The target was the CRISPR type III-B/RAMP module-associated protein Cmr5 from Thermodesulfobacteriota.

Target sequence: MPNLEQERAAYAWGCVQERDICTTDYVKLSKSAPALVMGNGLMQTLAFFKSKNKDHHNNLNLHIMNWLAQRFLGRQTTDFHQIMNFLHGKDSSVYRLATEETMELLRWIRQFAAAVNDSGE

Starting nanobody, numbered sequentially along the chain: QVQLAETGGGLVQPGGARTLSCAASESISNAYGMGWYRQAPGKPRELVAEIKLSGRARYGDSLKGRFTISRDNAANTVNLQMNNLAPEDTALYYCNALMFPGPSIRRYWGQGTQVTVSS

Predicted complex (target, then binder):
């Protein structure tokens, strides 16, 4: 059975396969997103991307939120209001775990997004 | 699996109007983009309209000004308003969504709804 790291990497690989989604702007955002999460927090980062409402912000936001849905909600997908209600209503240990999962996902996304674009994709 | 269901097709007279609706089995807030394609007999499938989560829309080259795509989050539908229909608009119209309801991003297609423009 695949371990969590393998599942996370496979999910991240799936995130970057579509050219309309993994754009140059998406790659740039994926490089800065870890610092935003660490500096501003997970909820504030998701809200910021939502408020920016550019395609690459929305795309990365969906990638993060859907991973958290798989990990914590028993669902394949979610929406912004549902994930924010989940994060708002949980104790600090669950919130910290969600933040750690997001940071580990972003590490894979950043690496894979850069690799796909470096190959001329 | 995401299921997309088109409604609103049928027979319409030249110059008429019609609204197509696409209902999704998943929240359309989970779609990276949704849109409409069409295929007339003997022709390749072509883009009619696409709308992103941002509300940014794009249209096929010959359809500008006559067709409008919109999202209805409350109804969980993506709608296509078609005005001033002509015989060349006769086609099978497909809803399309780019979504992530499993381990990877996939394009999903409805079964299509026929729009026929004739007197």
């Amino acid at each position: 059975m695949p371990n969590l790291e393998q599942e996370r990497a496979a999910y991240a690989w799936g995130c970057v396969q579509e050219r309309d989604i993994c754009t140059t702007d998406y790659v740039k955002l994926s490089k800065s997103a870890p610092a935003l999460v660490m500096g501003n927090g997970l909820m504030q980062t998701l809200a910021f991307f939502k408020s920016k409402n550019k395609d690459h912000h929305n795309n990365l936001n969906l990638h993060i939120m859907n991973w958290l849905a798989q990990r914590f909600l028993g669902r394949q997908t979610t929406d912004f209001h549902q994930i924010m209600n989940f994060l708002h209503g949980k104790d600090s240990s669950v919130y910290r775990l969600a933040t750690e999962e997001t940071m580990e996902l972003l590490r894979w996304i950043r690496q894979f997004a850069a690799a796909v674009n470096d190959s001329g994709e | 699996q995401v299921q997309l269901a088109e409604t609103g097709g049928g027979l319409v007279q030249p110059g008429g109007a019609r609204t197509l609706s696409c209902a999704a089995s998943e929240s359309i807030s989970n779609a990276y983009g949704m849109g409409w394609y069409r295929q007339a007999p003997g022709k390749p499938r072509e883009l009619v309209a696409e709308i992103k989560l941002s509300g940014r829309a794009r249209y096929g080259d010959s359809l500008k000004g006559r067709f409008t795509i919109s999202r209805d989050n409350a109804a969980n539908t993506v709608n296509l308003q078609m005005n001033n229909l002509a015989p060349e608009d006769t086609a099978l119209y497909y809803c399309n969504a780019l979504m992530f309801p499993g381990p990877s991003i996939r394009r999903y297609w409805g079964q299509g709804t026929q729009v026929t423009v004739s007197s």

All structures and binding effects described here were predicted by computation, and none was measured.

When S to F at position 54 was introduced, predicted binding was severely impaired. In the parent sequence, this CDR2 serine lay against target N53 and hydrogen-bonded to target D55. The variant could not be placed reliably on the target, perhaps because phenylalanine added bulk while removing the hydroxyl. The edit was dropped.

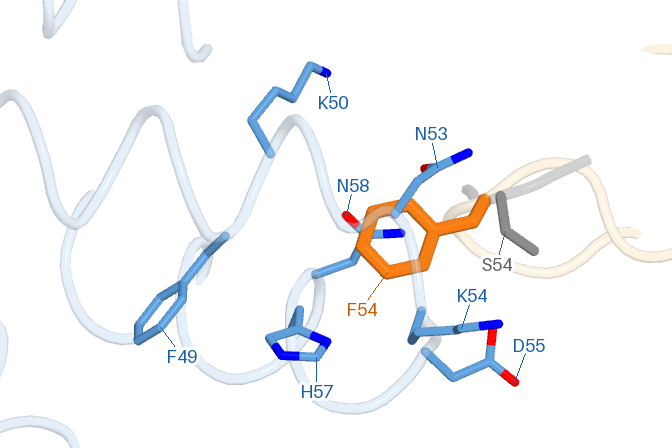
S to F at position 54, overlaid on the parent pose, with the old side chain gray, the new one orange and target residues, including N53, K54 and D55, blue. Throughout, dashed lines are the polar contacts of just the one model drawn; a bond that most other predictions lack is treated as absent in the text.

The variant with Y to N at position 32 and K to Y at position 52 showed a large loss in computed affinity. Binder Y32, in CDR1, had contacted target I21, N59, L62 and H63, while binder K52 rested against target D55. No dependable pose emerged, and neither edit could be blamed individually. Both were discarded.

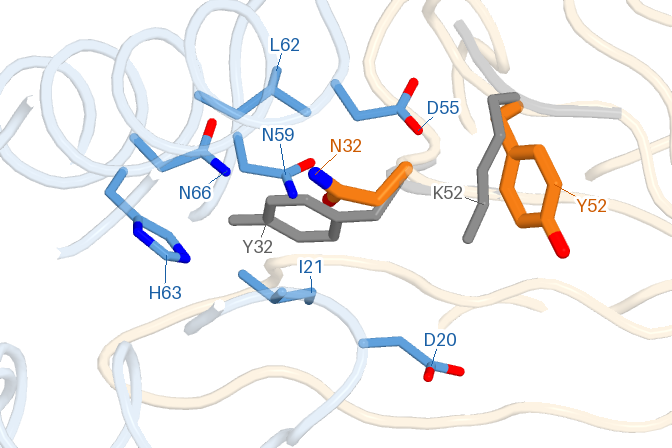
Y to N at position 32 and K to Y at position 52, overlaid on the parent pose near target I21, D55, L62 and H63.

Y to L at position 32 was assessed with S to Y at position 54, and the predicted verdict was a large loss. The pair removed the hydroxyls that had bonded to target H63 and D55, and the binding mode became uncertain. The earlier phenylalanine result suggested that a ring at position 54 might have been damaging enough alone. Neither edit was kept.

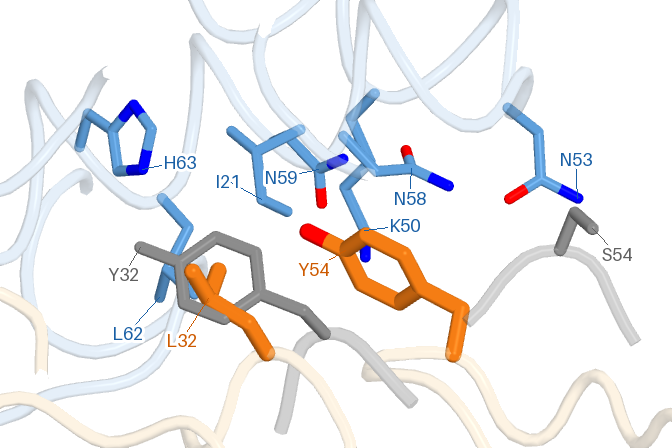
Y to L at position 32 and S to Y at position 54, with target I21, N53, L62 and H63.

With Y to S at position 32, modelled binding was essentially unchanged. Serine gave up the ring's packing and its hydrogen bond to target H63, but bonded to target N59. Binder F100 also shifted from target Y11 and C15 toward L62 and N66. These new contacts may have offset the missing ring. The parent sequence was retained.

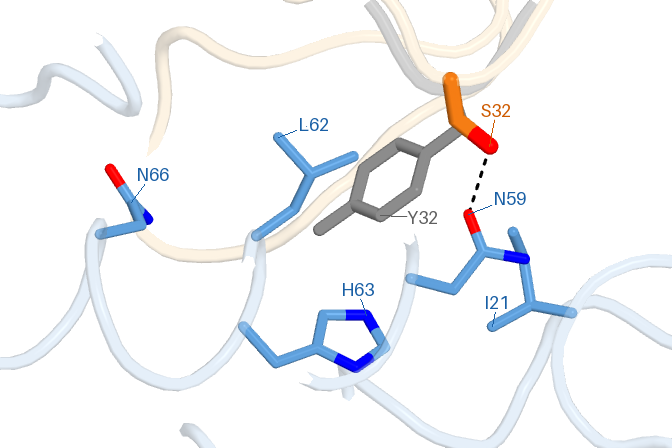
Y to S at position 32, with target I21, N59, L62 and H63.

The variant combining S to L at position 54 with R to W at position 107 lost much of its predicted affinity and was rejected. It had no convincing pose. Binder R107 had only grazed target D20, so removing the serine's bond to target D55 seemed the likelier cause, although this variant did not separate the edits.

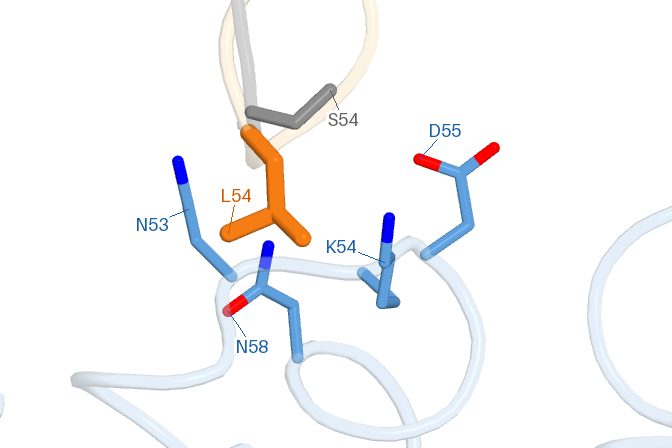
S to L at position 54, overlaid on the parent pose near target N53, K54 and D55.

For F to W at position 100, the computed verdict was neutral. This CDR3 phenylalanine had lain against target Y11, C15 and H63. Tryptophan kept the first two and exchanged H63 for G14, while binder L53 lost touch with target L62. The site apparently accepted a larger ring without benefiting from it, and phenylalanine stayed.

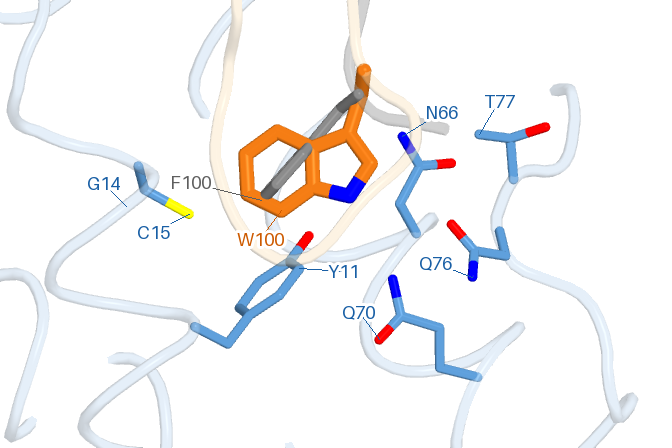
F to W at position 100, with target Y11, G14 and C15.

Introducing K to E at position 52 sharply impaired predicted binding. The binder's lysine had sat against target D55, with target D20 also nearby. Glutamate would have put a negative charge near these acidic residues, making repulsion plausible, though no reliable pose was available to show it. Lysine was retained.

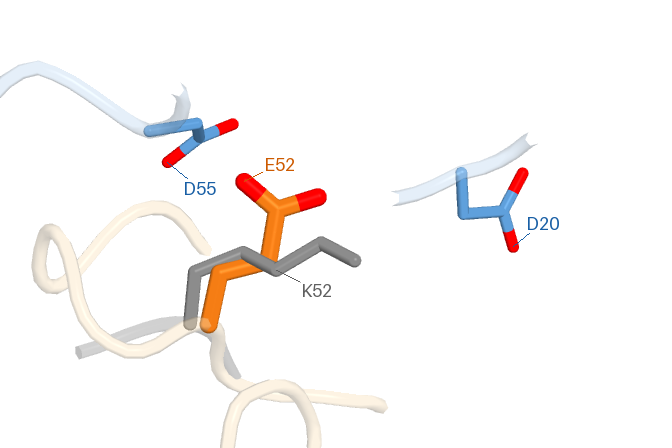
K to E at position 52, overlaid on the parent pose near target D20 and D55.

The variant with Y to F at position 32 gained predicted affinity and became the parent sequence. Phenylalanine preserved the packing against target I21, N59, L62 and H63 while giving up the hydrogen bond to H63. Burying a hydroxyl beside the nonpolar I21 and L62 may have cost more than that bond returned. Elsewhere, binder N30 traded a hydrogen bond to target T77 for a backbone bond to T78, and binder F100 left target C15 for N66 and T78.

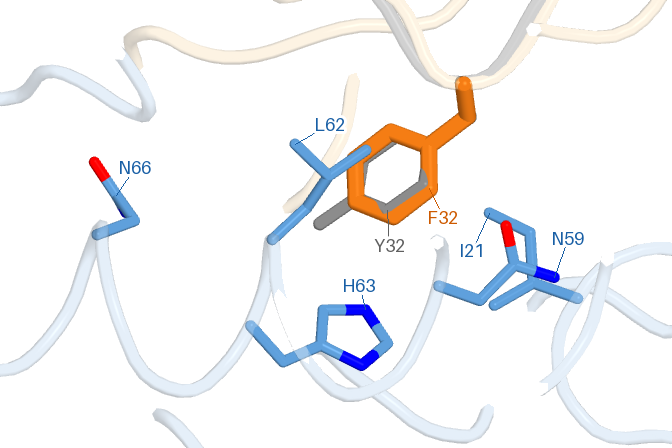
Y to F at position 32, with target I21, N59, L62 and H63.

S to E at position 54 and R to P at position 56 were evaluated together, and the computed verdict was a large loss. Both original residues had engaged target D55, serine through a hydrogen bond and arginine through a salt bridge. The edits removed these groups, added a like charge and may have distorted CDR2, but no trustworthy pose was obtained. Both were dropped.

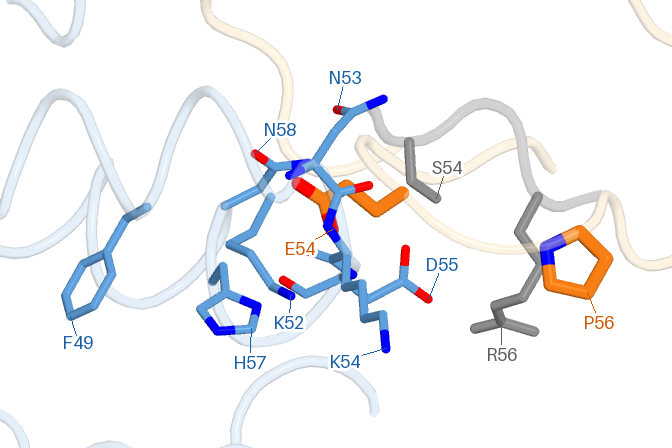
S to E at position 54 and R to P at position 56, overlaid on the parent pose near target N53, K54 and D55.

When S to D at position 54 was introduced alone, predicted binding deteriorated greatly, and the variant had no well-defined placement. Although fairly short, aspartate could not ordinarily donate serine's hydrogen bond to target D55 and would probably have repelled it. The parent sequence stood.

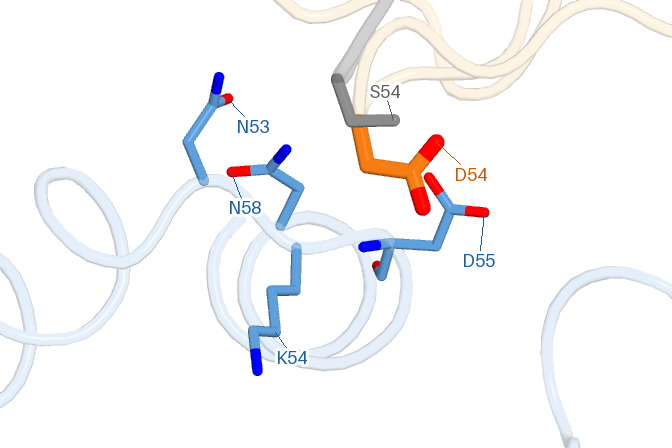
S to D at position 54, overlaid on the parent pose near target N53, D55 and N58.

The variant with L to S at position 53 lost computed affinity and was set aside. Leucine had covered N58 and L62 on a target helix, whereas serine formed a hydrogen bond to target N59. Binder N30 and F100 also lost their contacts with target T78. The new polar interaction apparently did not repay the lost packing.

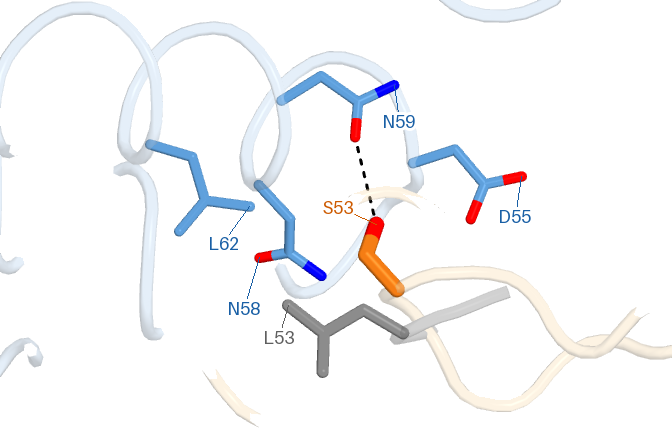
L to S at position 53, with target N58, N59 and L62.

For S to P at position 104, the predicted verdict was a loss. Serine had scarcely reached target G14, while proline settled against target Y11, G14 and C15. The added contacts did not explain the result, although proline may have constrained the CDR3 backbone unfavorably. Serine was kept.

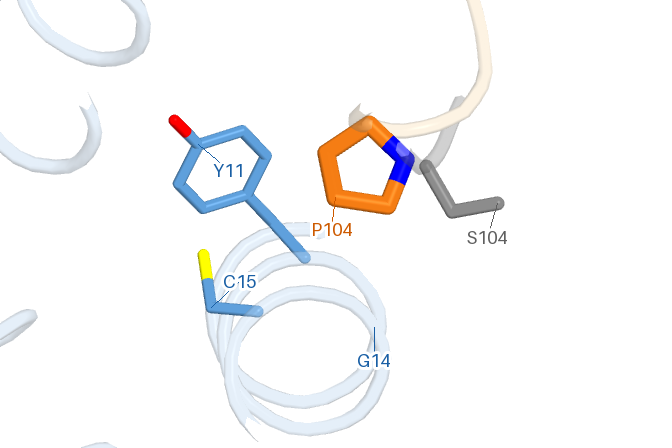
S to P at position 104, with target Y11, G14 and C15.

Once P to G at position 101 was introduced, modelled binding improved, and the edit was carried forward. Proline had leaned on target Q76, whereas glycine made no persistent contact. The backbone of neighboring binder G102, however, switched its hydrogen bond from target Q76 to N66. A more flexible loop may have been better able to approach the helix bearing N66.

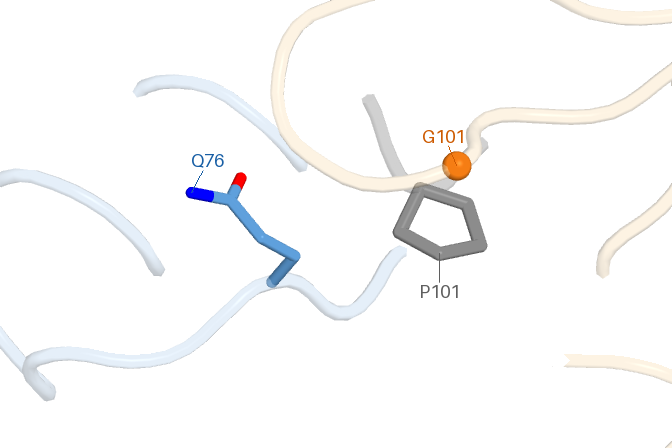
P to G at position 101, with target Q76.

The variant with S to L at position 54 alone showed a large loss in predicted affinity and could not be positioned with confidence. In the updated parent sequence, serine fitted against target N53 and K54 and bonded to D55, while its backbone bonded to N53. Leucine was probably too bulky and nonpolar for this site, and was harmful even without the edit at position 107. It was rejected.

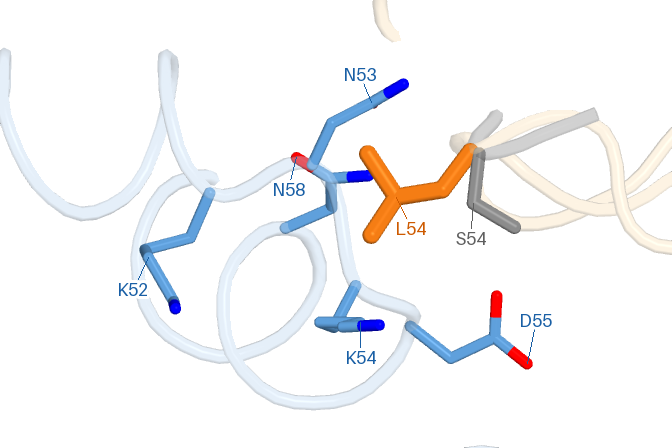
S to L at position 54, overlaid on the parent pose near target N53, K54, D55 and N58.

F to L at position 32 received a computed verdict of a large loss and was not kept. Leucine still reached target I21 and L62 but no longer N59 or H63. Hydrophobicity alone therefore seemed insufficient. Both aromatic residues had spanned the whole patch, and the tolerated serine had bonded to N59 in an earlier parent sequence, whereas leucine did neither.

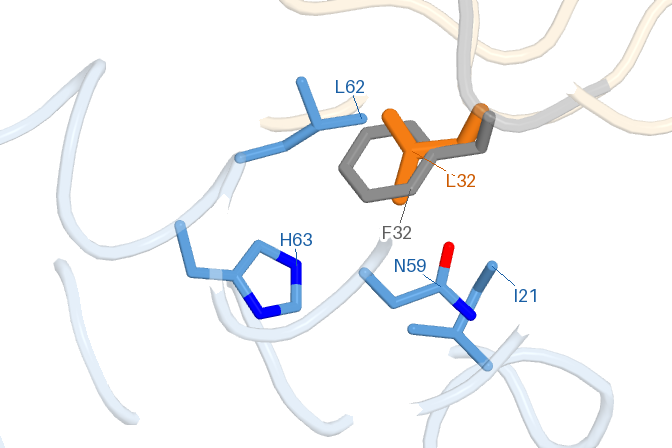
F to L at position 32, with target I21, N59, L62 and H63.

Introducing A to V at position 31 left predicted binding about the same. Both side chains only brushed target L62, so the extra methyl groups presumably found little surface to cover. The parent sequence kept alanine.

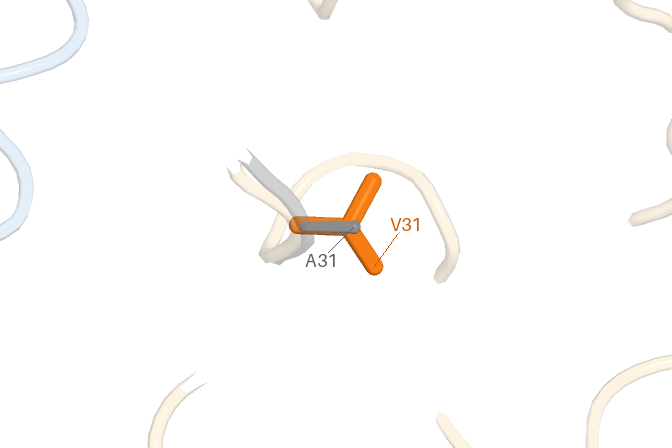
A to V at position 31, with no target residue close enough to be drawn.

The variant with F to L at position 100 suffered a large loss in modelled affinity. Phenylalanine had spanned target Y11, H63, N66 and T78, of which leucine retained only N66, and the backbone bond from binder G102 to N66 disappeared. Together with the tolerance of tryptophan, this suggested a need for a broad aromatic surface. The edit was discarded.

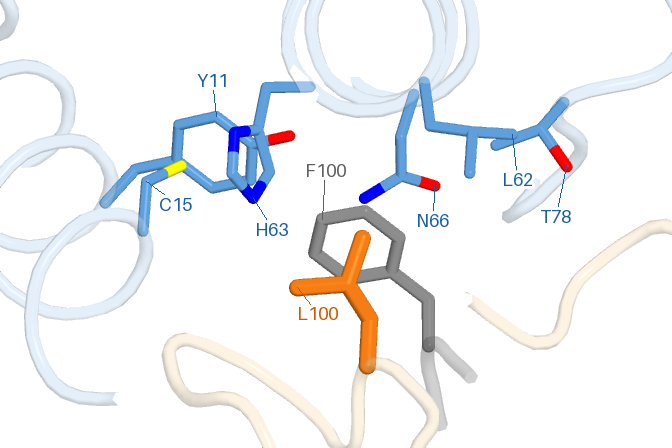
F to L at position 100, with target Y11, H63, N66 and T78.

For S to A at position 54, the predicted verdict was a loss, and serine again stayed. Alanine remained against target N53 and K54 but lacked the hydrogen bonds to N53 and D55. The penalty was milder than for larger replacements, which implied that both small size and the hydroxyl mattered.

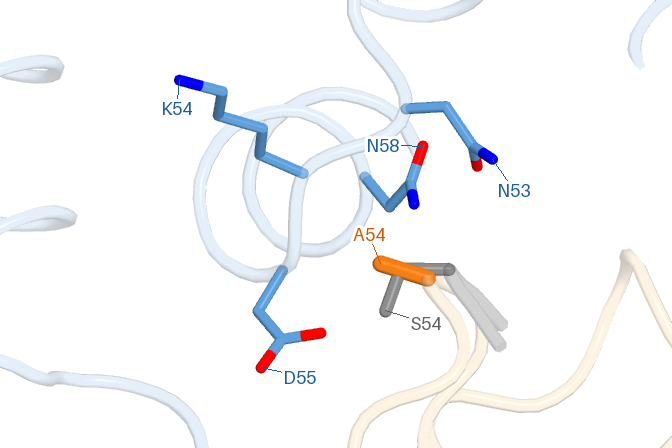
S to A at position 54, with target N53, K54 and D55.

When R to H at position 56 and I to H at position 105 were introduced together, predicted binding improved, and both edits were kept. Binder H56 made only marginal contact with target D55, giving up arginine's salt bridge. Binder H105 preserved isoleucine's packing against target C15 and I21, added E18 and hydrogen-bonded to H63. In CDR1, binder E26 and N30 gained hydrogen bonds to target T77, and binder S27 to target D79, while a close approach of like charges between binder E50 and target D20 disappeared. The contacts made H105 a plausible contributor, but neither edit was tested alone.

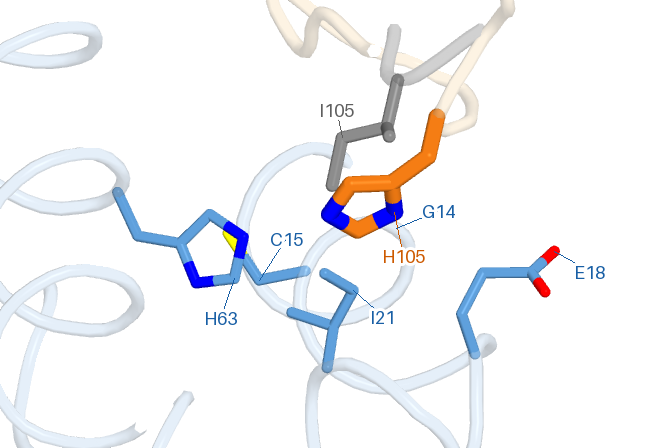
I to H at position 105, with target C15, E18, I21 and H63.

This variant was the best overall and was predicted to bind far better than the starting nanobody, with a confidently modelled interface. It carried Y to F at position 32, R to H at position 56, P to G at position 101 and I to H at position 105.

Final sequence: QVQLAETGGGLVQPGGARTLSCAASESISNAFGMGWYRQAPGKPRELVAEIKLSGHARYGDSLKGRFTISRDNAANTVNLQMNNLAPEDTALYYCNALMFGGPSHRRYWGQGTQVTVSS

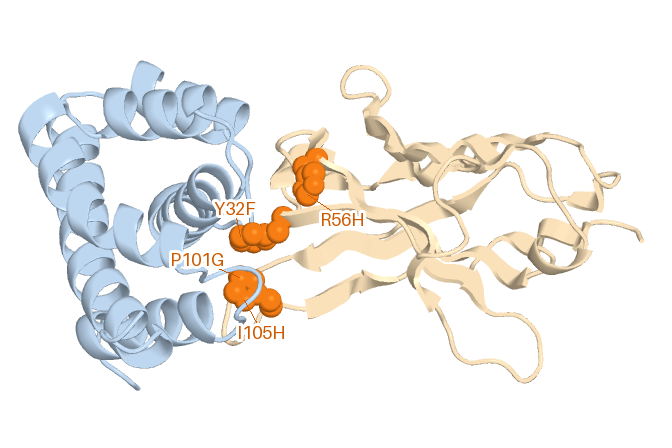
The whole final complex, with the target pale blue, the binder pale orange and side chains that differ from the start as orange spheres.

Taken together, the predictions favored aromatic side chains at two binder positions: phenylalanine at 32, across target I21, N59, L62 and H63, and phenylalanine or tryptophan at 100, beside target Y11. In CDR2 they favored lysine at 52 next to target D55, leucine at 53 against target N58 and L62, and a small, hydrogen-bonding serine at 54. CDR3 fared better with a flexible glycine at 101, whose backbone bonded to target Q70 in the final model. Histidine at 105, which combined packing with a hydrogen bond, was favored in the company of histidine at 56. Polar binder residues at 26, 27 and 30 engaged the target loop from T77 to D79, although they were never varied.

The predictions disfavored bulk at binder position 54, acidic side chains near target D55, leucine in place of either aromatic ring, serine at 53 and proline at 101 or 104. Additional contacts did not in themselves signal better predicted binding, and a hydrogen bond or salt bridge could sometimes be given up in a variant that fared better overall.